# A nanobody against a MarR family regulator

The surface this nanobody covers has a stretch of helix, rich in alanine with a few polar and charged residues, and two neighbouring loops. It belongs to a MarR family transcriptional regulator from Actinomycetes. Nothing here rests on binding measurements: every structure and every effect is a prediction.

The target: MTLTFGPQLVGQTEKTLQALLRQALDGTGLDERLWVTLRLANQPDDSTLRARVADLAQFGDADRLVTTLEQRELVANDAPTAAGQALLDSVLARSAELSGPIWTDIPNADAAAQALTELLTRARAALARTARARPAETSD

The starting nanobody: DVQLVESGGGLVQPGGSLRLSCAASESSIAGWILAWYRQGPGEQRELVAVITDLGRKVYADSVKGRFTISRDNAKNMVYLLMSNLRPEDTAVYYCNRLGGEPWGQGTQVTVSS

A model of the two together, with the target as the first chain:
Amino acid sequence: MTLTFGPQLVGQTEKTLQALLRQALDGTGLDERLWVTLRLANQPDDSTLRARVADLAQFGDADRLVTTLEQRELVANDAPTAAGQALLDSVLARSAELSGPIWTDIPNADAAAQALTELLTRARAALARTARARPAETSD
Amino acid sequence: DVQLVESGGGLVQPGGSLRLSCAASESSIAGWILAWYRQGPGEQRELVAVITDLGRKVYADSVKGRFTISRDNAKNMVYLLMSNLRPEDTAVYYCNRLGGEPWGQGTQVTVSS
Repeated sequence: MTLTFGPQLVGQTEKTLQALLRQALDGTGLDERLWVTLRLANQPDDSTLRARVADLAQFGDADRLVTTLEQRELVANDAPTAAGQALLDSVLARSAELSGPIWTDIPNADAAAQALTELLTRARAALARTARARPAETSD
Repeated sequence: DVQLVESGGGLVQPGGSLRLSCAASESSIAGWILAWYRQGPGEQRELVAVITDLGRKVYADSVKGRFTISRDNAKNMVYLLMSNLRPEDTAVYYCNRLGGEPWGQGTQVTVSS
């Protein structure tokens, strides 16, 4: 039975992919949040890693996550260290072995990418409007 | 819950050699990314060497050319061969999964004339 395009399908897809990621992370000592943080460190960007983790991954504990990777010497200067890169390479290779075939020959992949990108753009805009409409000001 | 137990530390003169061992007792290490760390007196724990599940090795600059990490998956062992030891290598050495907890007791290495 095929779910329609919507929150249920996207959510089940994301959760199932996360289960595969947990298998790829076995033996690394990283959970999914630390892994995503390390992956963001490996992408070029003008913004700080802490800002990217907060804004792109929507993690509320960006400082803790980045500090943890720095303390473990997997990240320095917002980029992976040699050890961080070795870890990235191992997990990416294992992910390719475990999950690579599921990505091949997806029908209409370019159209799906366009749809998901549009959805992401709209969701980020809605988050921004909700933040402005509910002022964080407190009389306390 | 996986136990990693370090051994092989001791007192050695500068320029000497020592081999540390790390034994896993409950699970195969074959898919693990393993590392040696060390902590000197009053210092933060620092990464010394990494060996990935694919056999790639990474070393801290301070030990490159002097230390060699290796693994024997059949015996569930990780090793650190330390050569040309210096007083600044004095520390408690720990074996763990890269970035992981919990920490074992470690094994003391003391380099002293």

Residues are numbered sequentially along each chain, without an antibody numbering scheme. At the start, the binder's CDR1 lies against the target's Gly27, and CDR2 follows the helix from Ala82 to Ser90. CDR3 reaches the target's Arg72, Leu74 and Leu87, while the framework meets Glu73. All substitutions are in the binder, each candidate building on the best design so far.

## The Asp26 loop and the helix

In silico, changing glycine 31 to arginine in CDR1 improves affinity over the starting design. Glycine only grazes the target's Asp26, Gly27 and Arg94. Arginine forms a salt bridge with Asp26 and a backbone hydrogen bond to Arg94, which appear to outweigh having two positive charges close together. Arg31 is carried forward.

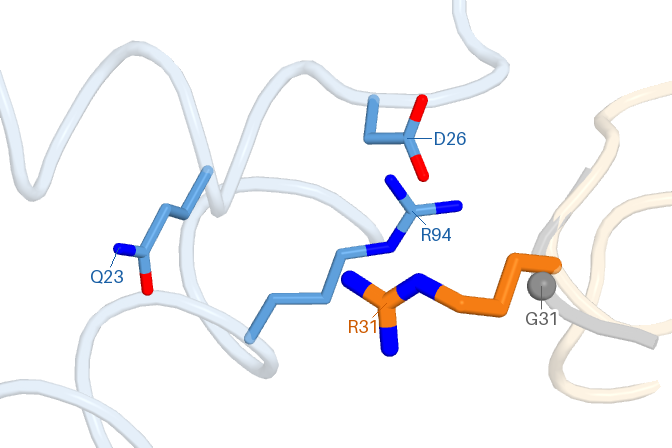
Glycine 31 to arginine, with the old side chain in gray, the new in orange and the target's Gln23, Asp26 and Arg94 in blue. The close-ups each come from a single predicted structure, whose polar contacts are dashed; only those that persist from model to model count as bonds in the text.

The predicted outcome of arginine 31 to glutamine, aspartate 53 to leucine and arginine 97 to glycine together is a large loss. No reliable bound arrangement emerges. The candidate removes the charges behind two salt bridges, binder Arg31 to target Asp26 and binder Asp53 to target Arg94, but no one substitution can be blamed.

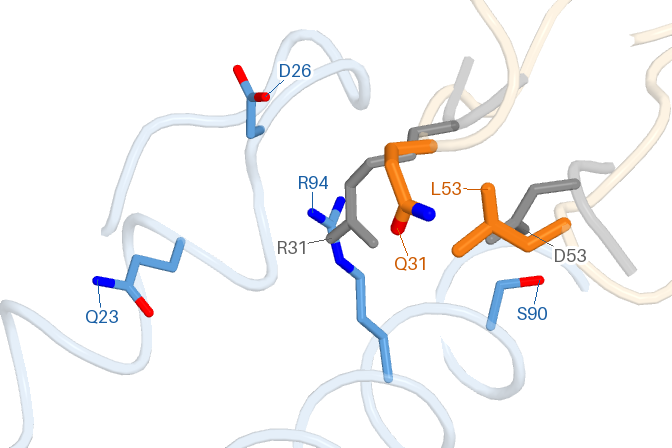
Arginine 31 to glutamine and aspartate 53 to leucine, beside the target's Asp26, Ser90 and Arg94.

The binder with arginine 56 to glutamine, glycine 99 to asparagine and glycine 100 to glutamine should bind far less avidly than the best design so far. Its placement is uncertain too. In CDR2, Arg56 normally rests on the target's Ala86 and pairs with Asp89. Losing that charge may matter, as may replacing two flexible CDR3 glycines.

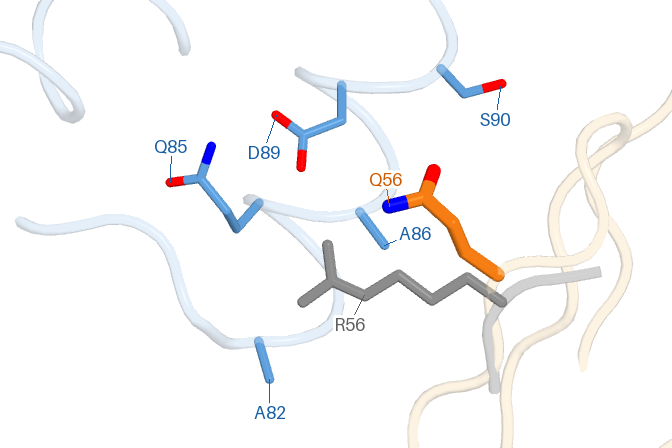
Arginine 56 to glutamine, near the target's Ala86 and Asp89.

The thing to know about arginine 31 to glutamate is that it weakens the predicted interaction. The backbone bond to the target's Arg94 survives and the binder's Arg97 settles against Gly27, but the Asp26 salt bridge goes. A negative charge seems a poor fit beside that aspartate, even with Arg94 nearby.

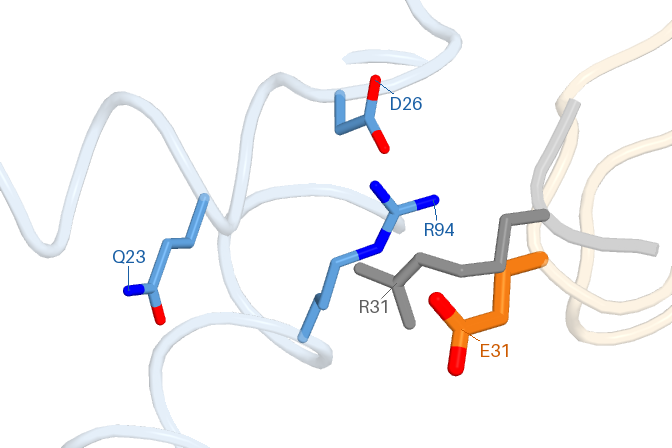
Arginine 31 to glutamate, with the target's Gln23, Asp26 and Arg94.

Next come aspartate 53 to asparagine, arginine 56 to glutamate and leucine 98 to aspartate, and the result is a far looser predicted binder. Its position on the target cannot be trusted. In the existing arrangement, these changes would neutralize the partner of the target's Arg94, put an acid opposite Asp89 and press a charge against Leu74 and Leu87. Any of these could hurt.

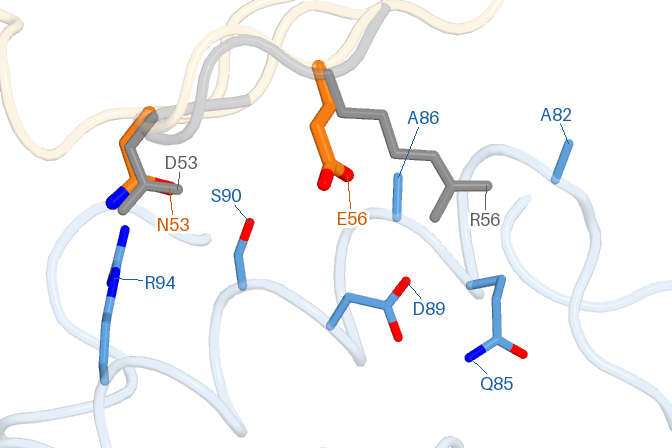
Arginine 56 to glutamate and aspartate 53 to asparagine, laid onto the earlier design's pose near the target's Asp89, Ser90 and Arg94.

With arginine 31 to proline, computed affinity declines relative to the best design so far. Like glutamate, proline keeps the backbone bond to the target's Arg94 and loses the Asp26 bridge. This suggests that arginine's advantage lies in its charged side chain, and Arg31 stays.

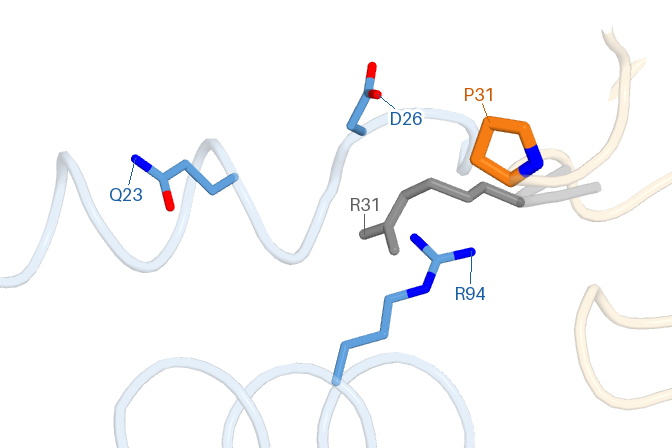
Arginine 31 to proline, with the target's Gln23, Asp26 and Arg94.

## CDR3 and the Arg72 loop

The predicted outcome of glycine 99 to threonine is an improvement. Both residues make a backbone hydrogen bond to the target's Arg72, so the differences lie elsewhere. Framework Tyr37 gains a hydrogen bond to the Arg72 backbone, binder Ile33 meets target Thr28, and binder Val58 meets target Ala83, though Leu98 slips off the target's Leu74. Threonine may subtly reseat the nanobody, and it is kept.

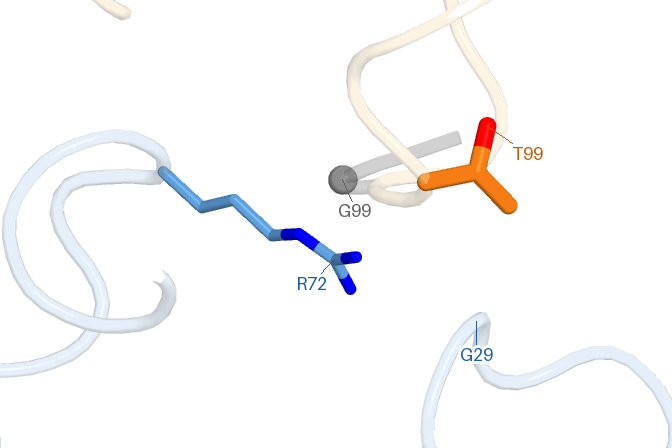
Glycine 99 to threonine, near the target's Gly29 and Arg72.

The binder with tryptophan 32 to aspartate, threonine 99 to glycine and glycine 100 to glutamine should bind more avidly than the best design so far. Position 32 only brushes the target's Gly27 before and after, and position 99 gives up its bond to Arg72. However, Gln100 now lies against the target's Gly29, Arg97 against Gly27, and Leu98 against Leu74 again. Closer CDR3 packing may explain the gain, though the credit cannot be divided. All three changes carry forward.

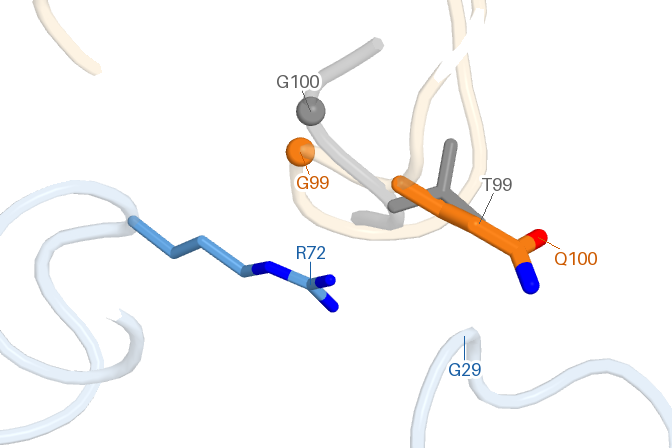
Threonine 99 to glycine and glycine 100 to glutamine, by the target's Gly29 and Arg72.

## The helix face and the Gly27 loop

Changing arginine 56 to tryptophan greatly weakens the modelled interaction. The ring leans on the target's Asp89 but cannot replace the salt bridge, and the Ala86 contact disappears. The binder's Thr52 gains a hydrogen bond to Ser90, yet Arg31 loses Asp26 and Tyr37 no longer nestles against Arg72. The site appears to prefer a flexible, positive side chain.

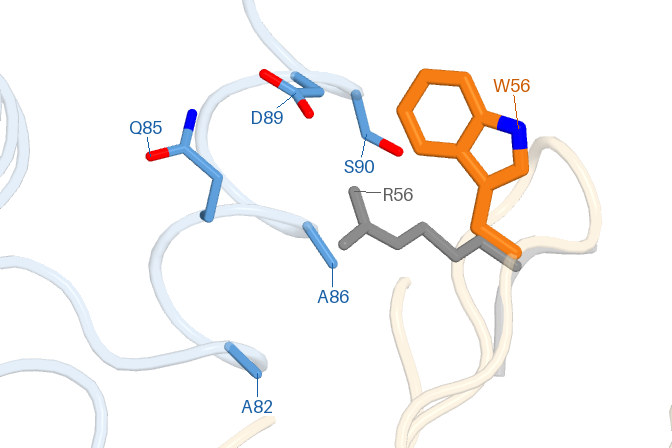
Arginine 56 to tryptophan, over the target's Ala86, Asp89 and Ser90.

Combining arginine 31 to lysine, arginine 97 to threonine and glycine 99 to asparagine gives a far looser predicted binder. Lysine preserves the bridge to the target's Asp26, while Thr97 loses hold of Gly27. Asn99 hydrogen-bonds to the target's Arg72, but the binder's Tyr37 and Leu98 both lose their bonds to it. The lost contacts point toward CDR3, without singling out a substitution.

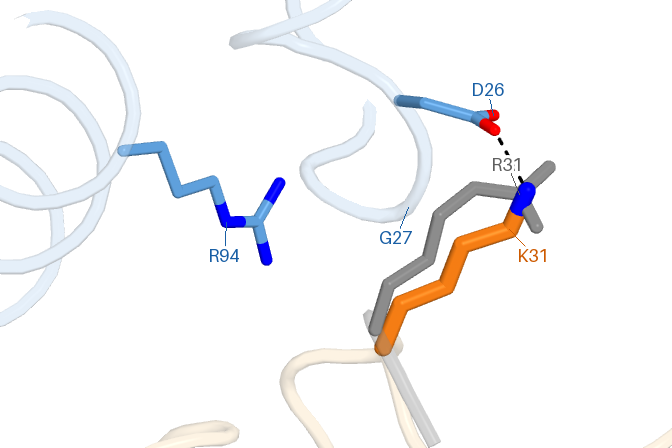
Arginine 31 to lysine, with the target's Asp26, Gly27 and Arg94.

In silico, arginine 97 to serine lowers affinity. Arginine's long side chain lies against the target's Gly27, whereas serine only skims Gly27 through Gly29. Neighbouring Leu98 also leaves the target's Leu74, so reach at position 97 may help seat CDR3.

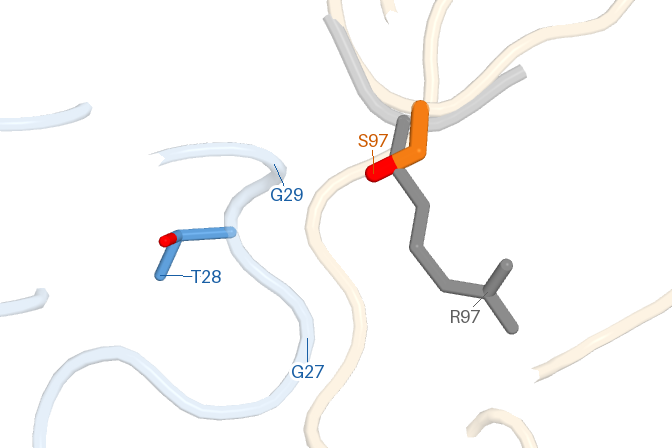
Arginine 97 to serine, beside the target's Gly27, Thr28 and Gly29.

The outcome of valine 58 to leucine, in CDR2, is a predicted loss. Either side chain covers the target's Ala82 and Ala83. The binder's Gly99 regains its backbone bond to Arg72, but Thr52 loses contact with Ala86. The longer leucine perhaps holds CDR2 off this flat part of the helix.

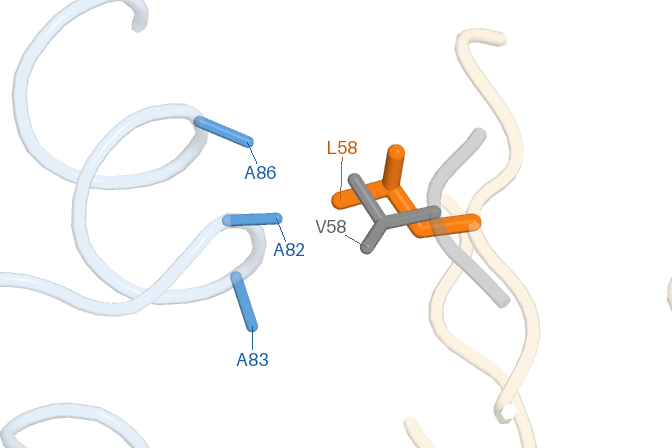
Valine 58 to leucine, against the target's Ala82, Ala83 and Ala86.

## The loops and the leucine patch

The binder with glycine 99 to glutamate should bind far less avidly than the best design so far. Glycine grazes the target's Arg72, but glutamate finds no lasting partner despite that nearby positive charge. The binder's Tyr37 loses its hold on Arg72, and Arg31 its bridge to Asp26, suggesting a shift across the interface.

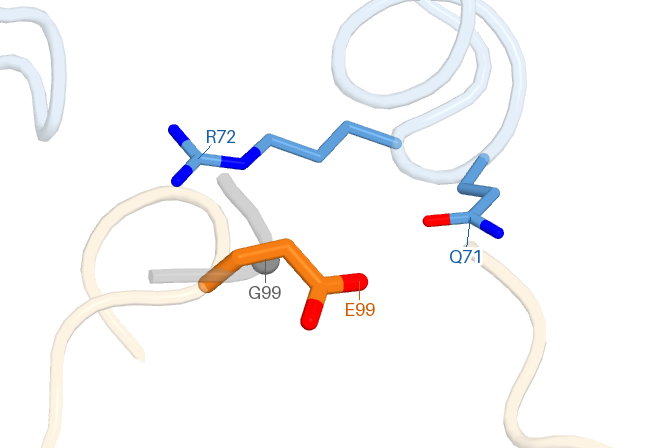
Glycine 99 to glutamate, near the target's Gln71 and Arg72.

Changing aspartate 32 to tyrosine weakens the predicted interaction. The ring sits against the target's Gly27, which aspartate hardly reaches. Meanwhile the binder loses packing from Arg97 to Gly27, Tyr37 to Arg72 and Leu98 to Leu74. The new contact seems to displace more useful ones.

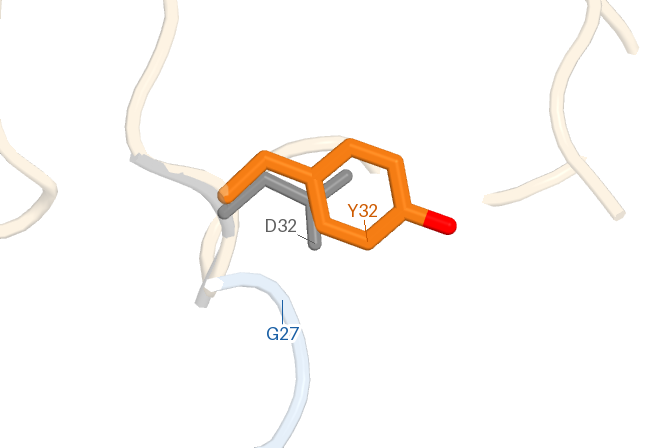
Aspartate 32 to tyrosine, beside the target's Gly27.

With leucine 98 to phenylalanine, the result is a looser predicted binder. Phenylalanine keeps the backbone bond to the target's Arg72 and the hydrophobic contacts with Leu74 and Leu87, so local contacts do not explain the drop. Farther away, Arg31 loses its bridge to Asp26, possibly because the larger ring tilts the binder.

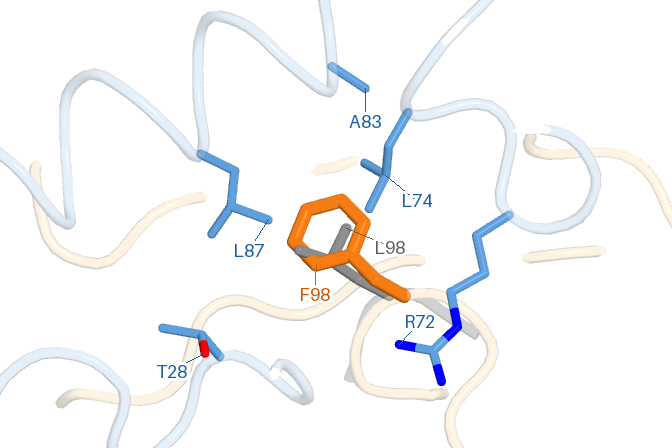
Leucine 98 to phenylalanine, among the target's Arg72, Leu74 and Leu87.

With arginine 31 to histidine, aspartate 32 to asparagine and leucine 54 to tyrosine, computed affinity falls sharply. Tyr54 covers the target's Ser90 and Ala93 more fully than leucine, and position 32 remains marginal. But the mostly neutral histidine makes no bridge to Asp26, while Tyr37 and Leu98 lose packing on the target's Arg72 and Leu74. The missing charge fits earlier results at position 31, though it may be only part of the cause.

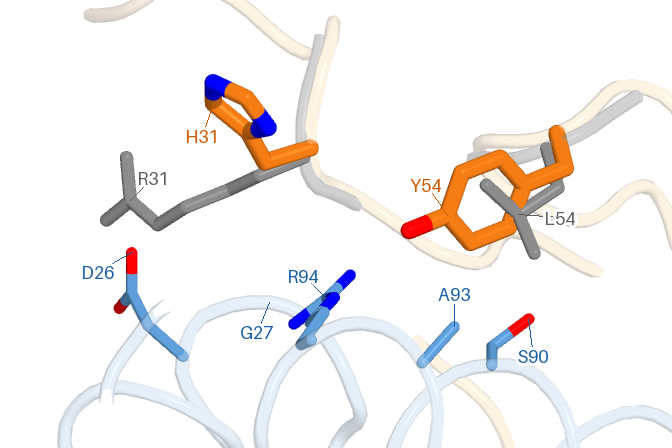
Arginine 31 to histidine and leucine 54 to tyrosine, with the target's Asp26, Ser90, Ala93 and Arg94.

The predicted outcome of glycine 99 to lysine is a large loss. Lysine forms a new salt bridge with the target's Glu73, but the binder forfeits the Arg31 bridge to Asp26, the Ile33 backbone bond to Gly27 and the Tyr37 bond to Arg72. Since glutamate also fares badly and threonine helps in an earlier design, length or charge is a likelier problem than having a side chain at all.

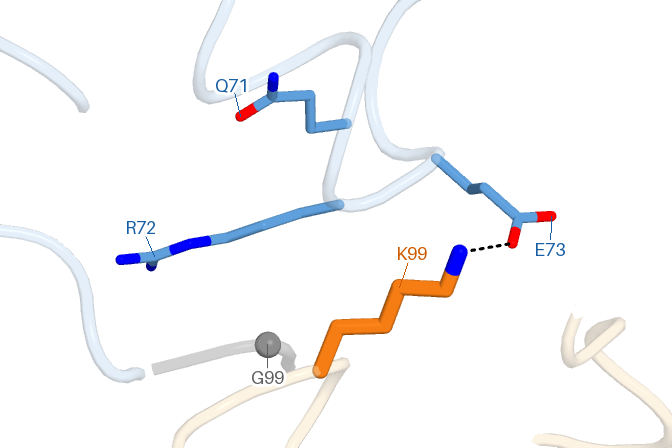
Glycine 99 to lysine, near the target's Gln71, Arg72 and Glu73.

## What this target wants

The best design overall carries glycine 31 to arginine, tryptophan 32 to aspartate and glycine 100 to glutamine. It is predicted to bind far better than the start, with moderate confidence in the modelled interface.

Its sequence: DVQLVESGGGLVQPGGSLRLSCAASESSIARDILAWYRQGPGEQRELVAVITDLGRKVYADSVKGRFTISRDNAKNMVYLLMSNLRPEDTAVYYCNRLGQEPWGQGTQVTVSS

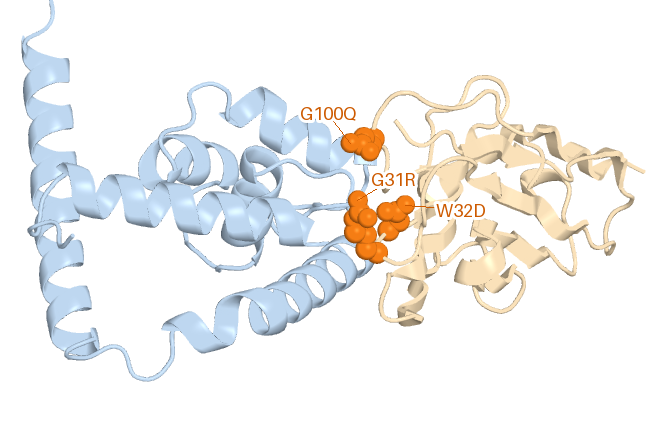
The final complex, with the target in pale blue, the binder in pale orange and side chains that differ from the start as orange spheres.

The predictions favor complementary charges: binder Arg31 for target Asp26, Arg56 for Asp89 and, though never changed alone, Asp53 for Arg94. They also favor modest hydrophobic side chains, with Val58 on the target's alanines and Leu98 on its leucines. Along the target's Gly27 loop, the preferred design has a long Arg97, Gln100 and the backbone bond from Ile33. Framework Tyr37 and Leu47 hold the target's Arg72 and Glu73.

Position 99 does best with glycine or threonine. The predictions argue against long charged residues there, aromatic rings at 32, 56 and 98, extra bulk at 58, and losing the positive charge at 31. On this surface, a new contact often comes at the expense of several others.